The starting design is a 123-residue nanobody modelled against a YlxR domain-containing protein from Microbacteriaceae. All structures and binding outcomes here come from computation, not from experiment.

Target sequence: MVPVRTCVACRERAARTELLRVVVHEDRLVVDDRAVLPGRGAWVHPTVHCLDRAVTRGFLLRALRVSGKPDISPLENRLKKLMDN

Starting design: AVQLQASGGGFVQPGGSLRLSCAASGFTFSSYVMGWFRQAPGKEREFVSAIVGLFGFTYYADSVKGRFTISRDNSKNTVYLQMNSLRAEDTATYYCAATKNLRVRDAATYQYWGQGTQVTVSS

Modelled complex:
């Protein structure tokens, strides 16, 4: 039985293997590919639509309950590599 | 109906430049990845470049890195390919295409395709 999570962008449930986990780690936004980093996670579909909404609409930071501006570069770099097939 | 209208091709000498344009309609342009592919006679269609709206990510085939620049203008629903330092091996029909898939280099994932514009680089 694979755990189910809710995408922060579209609010639909999916198996967590279908979603990316994003966390704040050392004041940086990182993609937690193996879902092993501690702390609150935000889950998002790896689609152009959901990723765009999560970042530009602030759903990501809201779900992570971040009040500051963590370094987004690790997330940005990981997403760029993810799309580079 | 979805339309992708590519233009700007032509004849140019080696070392020259061309700017391709692709005007899009019939879908929400800003939510799609826009890509350029090319096909020379007797060859398979190959990836040239892609641009994603999110963060403005751009991707290039190794053979065109440093010479080609992709850009997009969401207010005009248009993607561009600036081609500098053109070579004979750049001769091909260039196609613009659109996808929602994250595998931006994979032609098989692109849902919409333009008719193409011919680029010929010769002395």
């Amino acid at each position: 039985m694979v755990p189910v999570r809710t995408c922060v962008a579209c609010r639909e449930r999916a198996a967590r293997t279908e979603l990316l986990r994003v966390v704040v780690h050392e004041d940086r936004l990182v993609v937690d590919d193996r879902a092993v980093l501690p702390g609150r996670g935000a889950w998002v579909h790896p689609t152009v639509h959901c990723l765009d909404r999560a970042v530009t609409r602030g759903f990501l930071l809201r779900a992570l309950r971040v009040s500051g501006k963590p370094d987004i570069s690790p997330l940005e770099n990981r997403l760029k590599k993810l799309m580079d097939n | 109906a979805v339309q992708l209208q590519a233009s700007g091709g032509g004849f140019v000498q080696p070392g020259g430049s061309l700017r391709l344009s692709c005007a899009a309609s019939g879908f929400t342009f800003s939510s799609y990845v826009m890509g350029w592919f090319r096909q020379a006679p007797g060859k398979e269609r190959e990836f040239v470049s892609a641009i994603v709206g999110l963060f403005g990510f751009t991707y290039y085939a190794d053979s065109v890195k440093g010479r080609f620049t992709i850009s997009r203008d969401n207010s005009k629903n248009t993607v561009y390919l600036q081609m500098n330092s053109l070579r004979a091996e750049d001769t091909a029909t260039y196609y613009c295409a659109a996808t929602k898939n994250l595998r931006v280099r994979d032609a098989a994932t692109y849902q919409y395709w333009g008719q193409g514009t011919q680029v010929t680089v010769s002395s």

Residues are numbered sequentially along each chain, not by an antibody scheme. Target residues are always identified as such, and all others belong to the binder.

CDR2 lies across the target's helices. Val52 rests on target Met83, Leu54 on target Leu51, Asp52 and Val55, and Phe55 on target Val55, Ile72 and Glu76. Phe57 and Tyr59 cover the area around target Lys80 and Met83. In CDR3, Leu102 sits in a largely nonpolar patch around target Val48 and Leu51, Val104 lies against target Met83, and Arg105 forms a salt bridge with target Asp84.

Each mutant is made from the best design so far, the incumbent, and compared with it.

## Mutant 1

Is p.Arg103Leu worth pursuing for predicted binding?

Result: No, it is predicted to bind far worse, and the starting design stays. Arg103 in CDR3 only grazes target Met83 and Asn85, yet with nonpolar leucine there the complex cannot be modelled reliably. Such light contacts do not explain so large a loss.

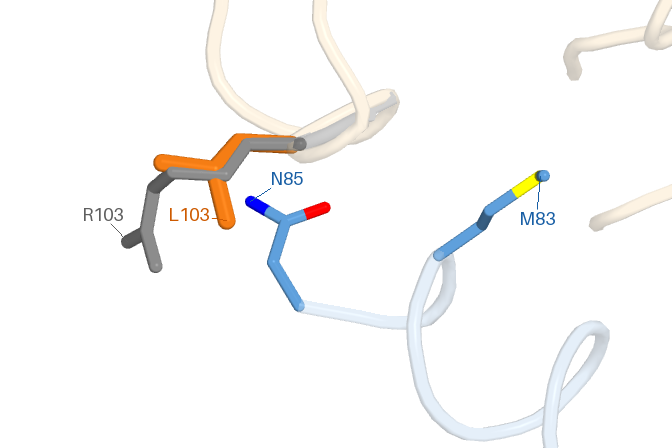
The p.Arg103Leu mutant laid onto the earlier pose near target Met83 and Asn85, with the old side chain gray, the new one orange and target residues blue. These views use one predicted model apiece and draw its polar contacts as dashes; the description keeps to bonds found in a majority of the models.

## Mutant 2

Does p.Lys100Asn reduce predicted binding to the target?

Result: No, predicted binding increases, and this mutant becomes the incumbent. Lys100 in CDR3 hardly reaches target Val48. Asn100 pairs backbone to backbone with that residue, hydrogen-bonds to the main chain of target Val48 and His49, and rests against the histidine. A neutral amide may suit the start of this helix better than a long, charged side chain.

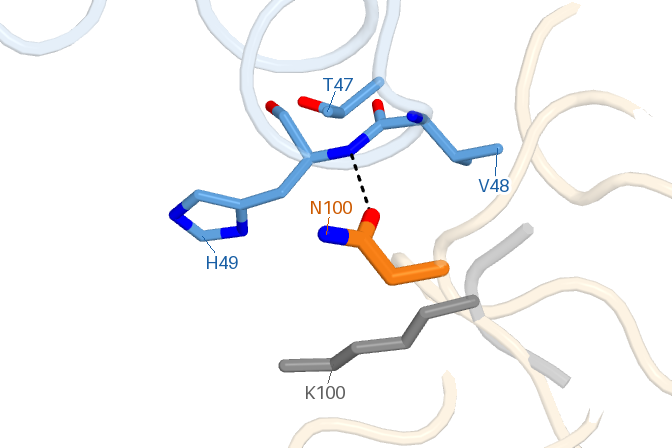
The p.Lys100Asn site beside target Thr47, Val48 and His49.

## Mutant 3

Weaker or stronger in the prediction: the binder with p.Asn100Trp?

Result: Predicted to be weaker, so Asn100 stays. Tryptophan keeps the backbone pairing with target Val48 and the packing against target His49, but loses the other hydrogen bonds to their main chain. Its bulky ring probably fits this edge of the site less well.

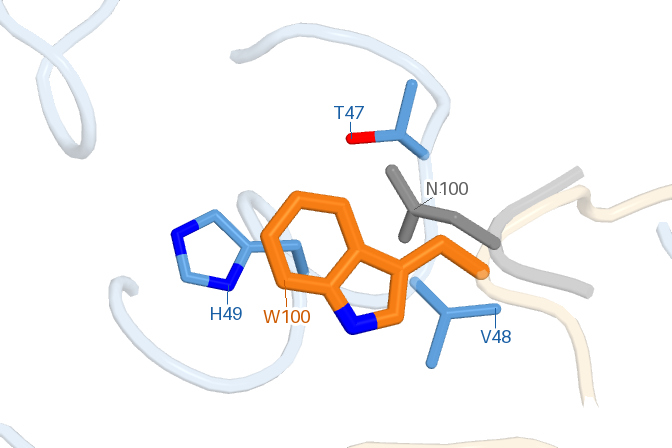
A view of p.Asn100Trp with target Thr47, Val48 and His49.

## Mutant 4

What effect does p.Leu54Lys/p.Asn100Tyr have on computed affinity?

Result: Computed affinity falls sharply, and neither mutation is kept. In the incumbent, Leu54 covers target Leu51, Asp52 and Val55, while Asn100 bonds to target Val48 and His49. With a charge at one position and a large ring at the other, no dependable binding arrangement emerges. This pair alone cannot apportion the blame.

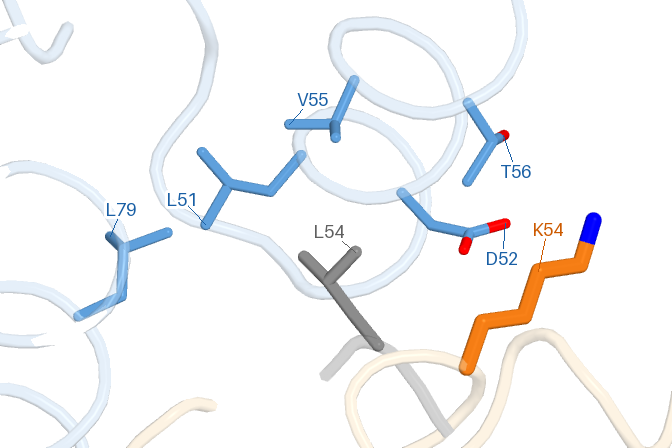
The p.Leu54Lys mutation, superimposed on the earlier pose, near target Leu51, Asp52 and Val55.

## Mutant 5

Is p.Arg103Asn predicted to strengthen or weaken binding?

Result: It is predicted to weaken binding greatly, so Arg103 remains. In this incumbent the arginine lies against target Asn85. The shorter asparagine merely brushes target Leu82, and Arg105 also loses contact with target Asn85. Arg103 may help position this part of CDR3, though the contact changes are small for such a drop.

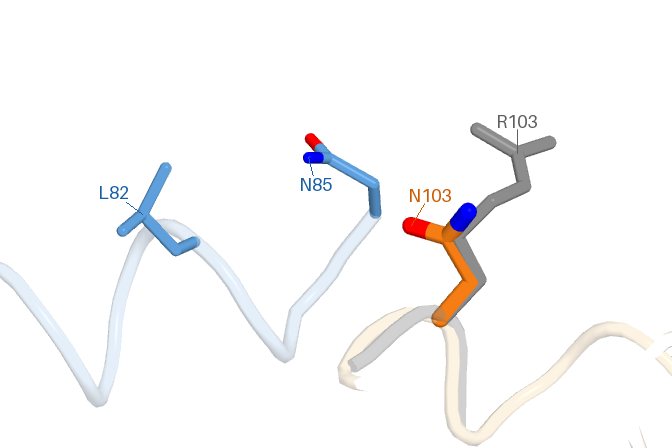
The p.Arg103Asn site with target Leu82 and Asn85.

## Mutant 6

How should p.Arg103His/p.Val104Met rank against the incumbent in predicted binding?

Result: Below the incumbent, which stands. His103 only skims target Asn85, where arginine packs, and Arg105 loses its contact there. Met104 meets target Met83 just as valine does. The changes suggest a looser hold on the target's C-terminal end, but neither mutation is tested alone.

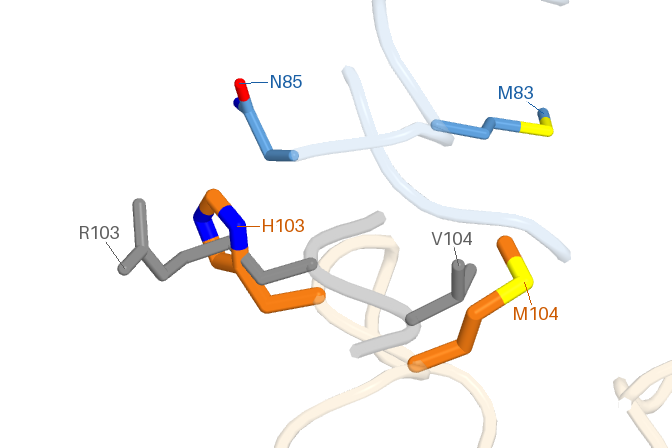
Both sites of p.Arg103His/p.Val104Met, with target Met83 and Asn85.

## Mutant 7

Do the predictions make p.Arg105Asn worth pursuing?

Result: No, it is expected to bind much worse and is dropped. Arg105 forms a salt bridge with target Asp84 and leans on target Asn85, whereas the mutant cannot be placed with confidence. Short, neutral asparagine probably lacks both the reach and the charge to hold this acidic end of the target.

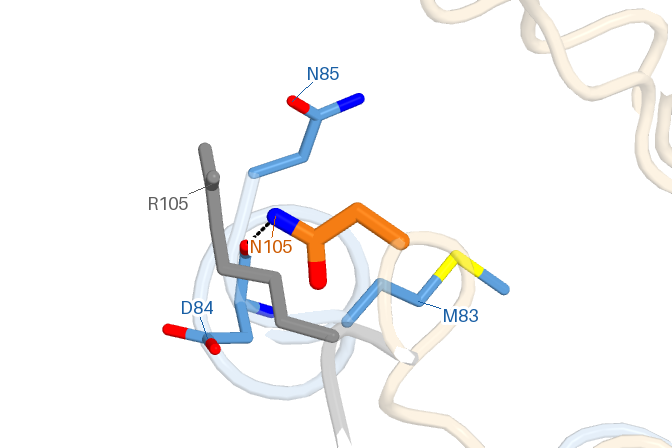
A close-up of p.Arg105Asn with target Met83, Asp84 and Asn85.

## Mutant 8

Does p.Tyr59Asp reduce modelled binding?

Result: Yes, modelled binding drops steeply, and Tyr59 is retained. The tyrosine hydrogen-bonds to the backbone of target Lys80 and lies over target Lys80, Met83 and Asp84. Aspartate gives this up and brings a negative charge close to target Asp84, which likely repels it. Elsewhere Phe55 gains target Leu79, but Leu54 loses target Val55, and Leu102 loses target Pro46 and Thr47.

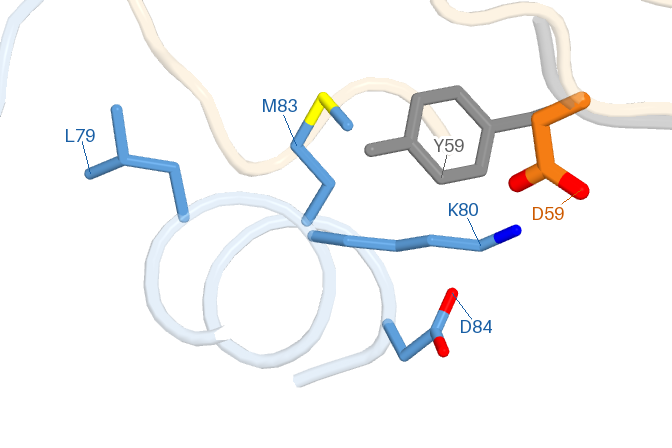
The p.Tyr59Asp site beside target Leu79, Lys80, Met83 and Asp84.

## Mutant 9

Is the binder with p.Phe57Val expected to be weaker or stronger?

Result: Far weaker in the prediction, so Phe57 stays. Its ring spans target Glu76, Leu79, Lys80 and Met83 along a helix face. With valine, no trustworthy model of the complex emerges. Valine is also nonpolar, so the loss probably reflects its smaller size or different shape.

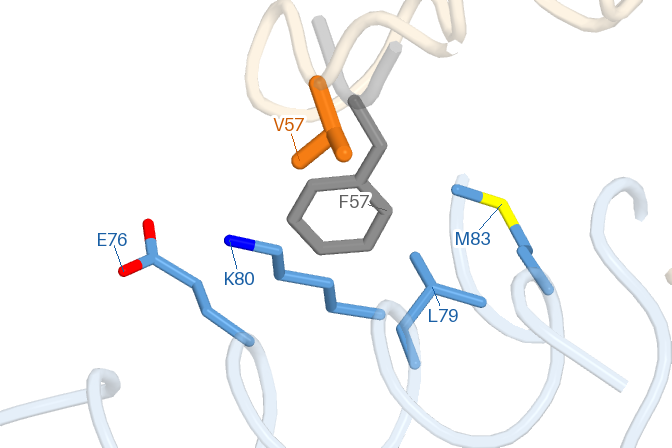
A view of p.Phe57Val with target Glu76, Leu79, Lys80 and Met83.

## Mutant 10

How does p.Leu54Lys alone affect predicted affinity?

Result: Predicted affinity decreases, and Leu54 is kept. Lysine gains a salt bridge with target Asp52 but gives up target Leu51 and Val55. Neighbouring Phe55 shifts from target Ile72 and Glu76 to target Leu51, Asp52 and Leu79. The charge pair apparently does not repay the lost nonpolar packing.

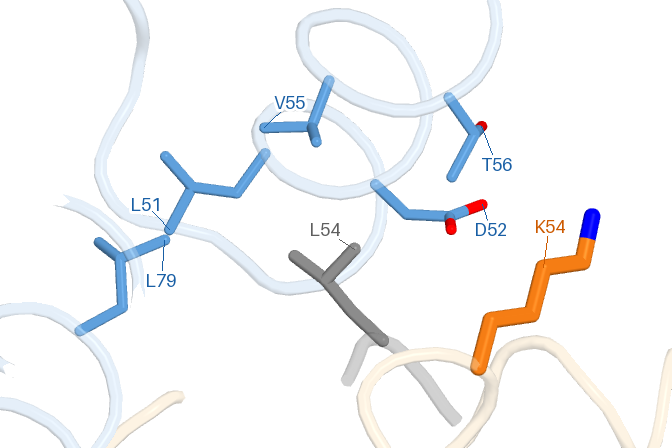
The p.Leu54Lys site among target Leu51, Asp52, Val55, Thr56 and Leu79.

## Mutant 11

Is p.Gly53Lys predicted to strengthen or weaken binding?

Result: It is predicted to strengthen binding, and Lys53 joins Asn100 in the incumbent. Gly53 in CDR2 has no consistent contact with the target, while lysine forms a salt bridge with target Asp52. Ser31 also gains packing against target His49, and Arg105 against target Asp84. The likely advantage over Lys54 is that Lys53 reaches the same acid without sacrificing the leucine.

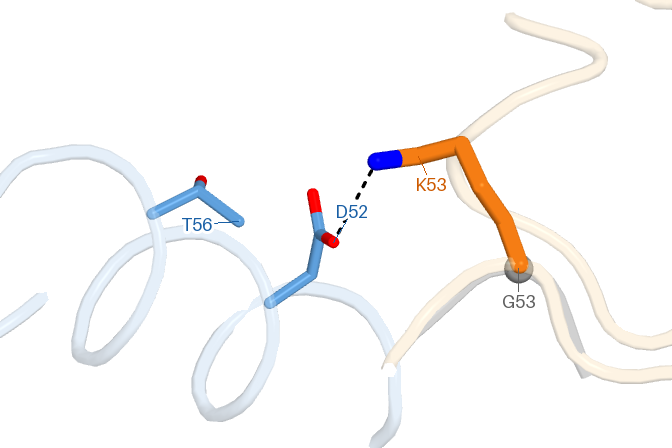
A close-up of p.Gly53Lys with target Asp52 and Thr56.

## Mutant 12

Where does p.Val33Trp/p.Arg105His rank against the incumbent in computed binding?

Result: Far below it, and both mutations are discarded. Val33 in CDR1 only grazes target Val48, while Arg105 pairs with target Asp84. The mutant has no reliable placement. Mostly uncharged histidine would probably lose the salt bridge, in line with p.Arg105Asn, but crowding by tryptophan could also contribute.

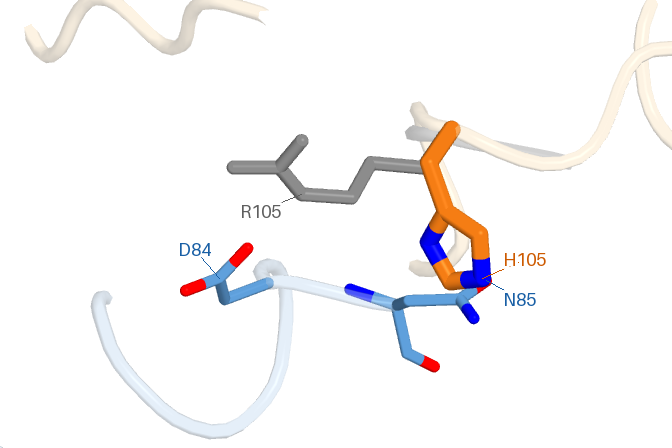
The p.Arg105His mutation, overlaid on the earlier pose, with target Asp84 and Asn85.

## Mutant 13

Is p.Asn100Gln worth pursuing for predicted binding?

Result: Not for binding, which is predicted to be about the same, so Asn100 stays. Glutamine retains the backbone pairing with target Val48 but loses asparagine's other contacts with target Val48 and His49. Ser31 leaves target His49, and Phe55 gains target Val55. The extra hydrogen bonds thus seem dispensable, and a modest, neutral side chain may matter more.

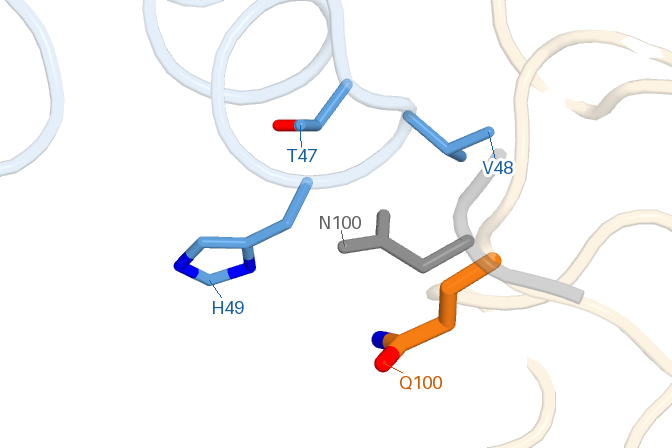
The p.Asn100Gln site with target Thr47, Val48 and His49.

## Mutant 14

Does p.Val33Ala/p.Val104Leu reduce predicted binding?

Result: No, predicted binding increases, and both mutations enter the incumbent. Ala33, like valine, only brushes target Val48. Leu104 still rests on target Met83, though without valine's backbone hydrogen bond to it. A longer nonpolar side chain could suit the methionine, but the contacts do not explain the gain, and neither mutation can be credited alone.

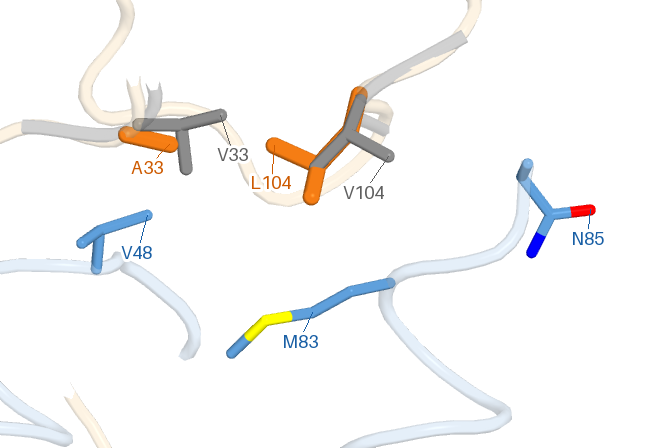
Both sites of p.Val33Ala/p.Val104Leu, with target Val48, Met83 and Asn85.

## Mutant 15

Weaker or stronger in the prediction: the binder with p.Phe55Tyr/p.Leu102Val?

Result: Neither; predicted binding is roughly level, and the incumbent stands. Tyr55 keeps target Glu76 and trades target Ile72 for target Val55. The smaller Val102 keeps target Thr47 and Met83 and gains target Leu82, but loses target Pro46, Val48 and Leu51. Phe57 also loses target Met83. These conservative swaps appear tolerated together, although opposing effects could be cancelling.

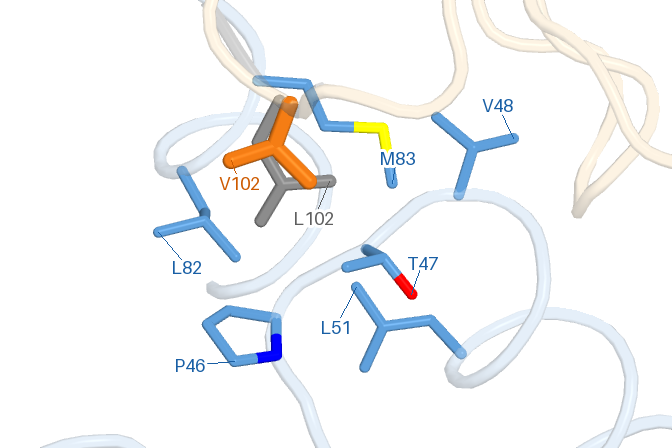
The p.Leu102Val site among target Pro46, Thr47, Val48, Leu51, Leu82 and Met83.

## Mutant 16

What does p.Leu54Lys do to the computed affinity of the current incumbent?

Result: Computed affinity decreases greatly, and Leu54 remains. Lys54 touches target Asp52 and Thr56, losing target Leu51 and Val55 and this time forming no salt bridge. Lys53 loses its own bridge to target Asp52, and Phe55 slides from target Ile72 and Glu76 to target Val55 and Leu79. The adjacent lysines may interfere with each other, which would account for a heavier penalty than in mutant 10.

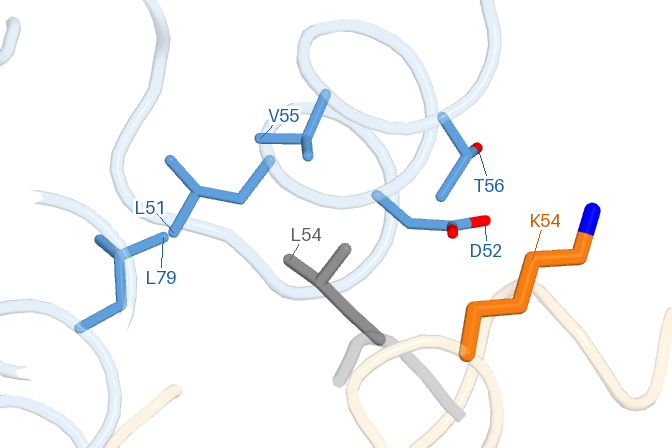
A view of p.Leu54Lys with target Leu51, Asp52, Val55, Thr56 and Leu79.

## Mutant 17

Is p.Leu54Asn/p.Phe55Tyr predicted to strengthen or weaken binding?

Result: It is predicted to weaken binding severely and is set aside. Asn54 hydrogen-bonds to target Asp52 but leaves target Leu51 and Val55. Tyr55 bonds to the backbone of target Leu51 and leaves target Ile72 and Glu76, while Phe57 and Arg105 also lose contacts. Since Tyr55 is tolerated in mutant 15, losing the nonpolar leucine is the likelier cause, though it is not isolated here.

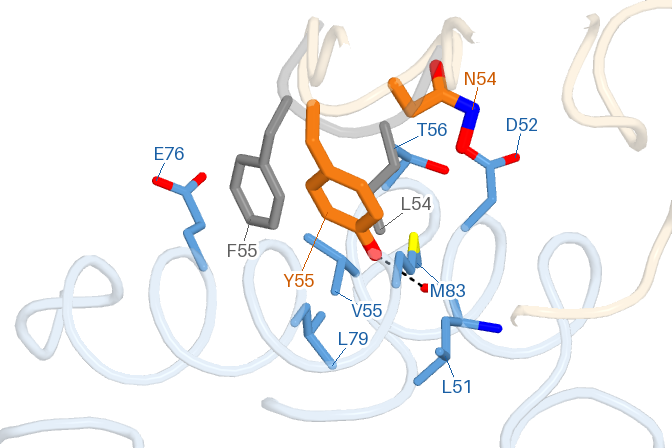
Both sites of p.Leu54Asn/p.Phe55Tyr, near target Leu51, Asp52, Val55 and Glu76.

## Mutant 18

How should p.Arg103Pro rank against the incumbent in predicted binding?

Result: Below it, so Arg103 is kept. Proline still packs against target Asn85, but contacts change farther away. Ser31 loses target His49, and Asn100 exchanges a hydrogen bond to target Val48 for backbone pairing with target His49. Ala33 settles against target Val48, and Phe55 against target Val55. Proline's rigid ring may reshape CDR3, but these mixed changes give no clear cause.

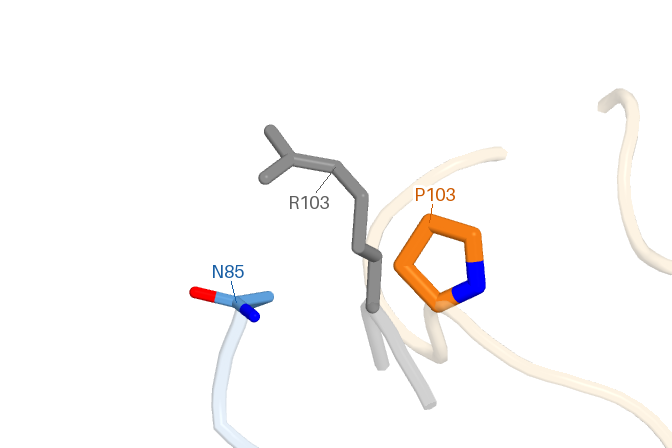
The p.Arg103Pro site beside target Asn85.

## The resulting design

The overall best is mutant 14, which carries p.Val33Ala/p.Gly53Lys/p.Lys100Asn/p.Val104Leu relative to the start. It is predicted to bind far better than the starting design, and its interface is modelled with confidence.

Final sequence: AVQLQASGGGFVQPGGSLRLSCAASGFTFSSYAMGWFRQAPGKEREFVSAIVKLFGFTYYADSVKGRFTISRDNSKNTVYLQMNSLRAEDTATYYCAATNNLRLRDAATYQYWGQGTQVTVSS

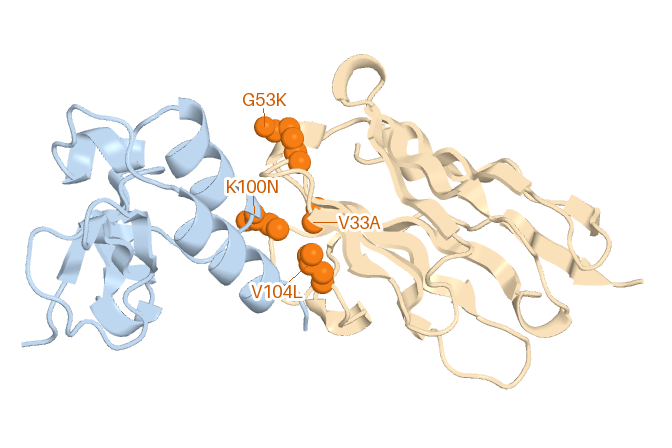
The whole final complex, with the target pale blue, the binder pale orange and the side chains that differ from the start as orange spheres.

The predictions favor a nonpolar centre over the target's helices, flanked by positive charges that meet its acids. In CDR2, that means leucine at 54 against target Leu51 and Val55, a broad aromatic ring at 57, and tyrosine at 59 over target Lys80 and Met83. Lys53 pairs with target Asp52, and Arg105 with target Asp84.

In CDR3, they favor a neutral amide at 100, either asparagine or glutamine, beside target Val48. Arginine at 103 outranks every replacement tried, despite its sparse contacts. Ala33 and Leu104 are favored as a pair, while positions 55 and 102 tolerate a joint swap that keeps them aromatic and aliphatic, respectively.

The predictions argue against a charged or polar residue at 54, a small side chain at 57, an acid at 59, a bulky ring or lysine at 100, and the loss of arginine at 103 or 105. They favor adding a salt bridge from an unused position, such as 53, where it costs no existing nonpolar packing.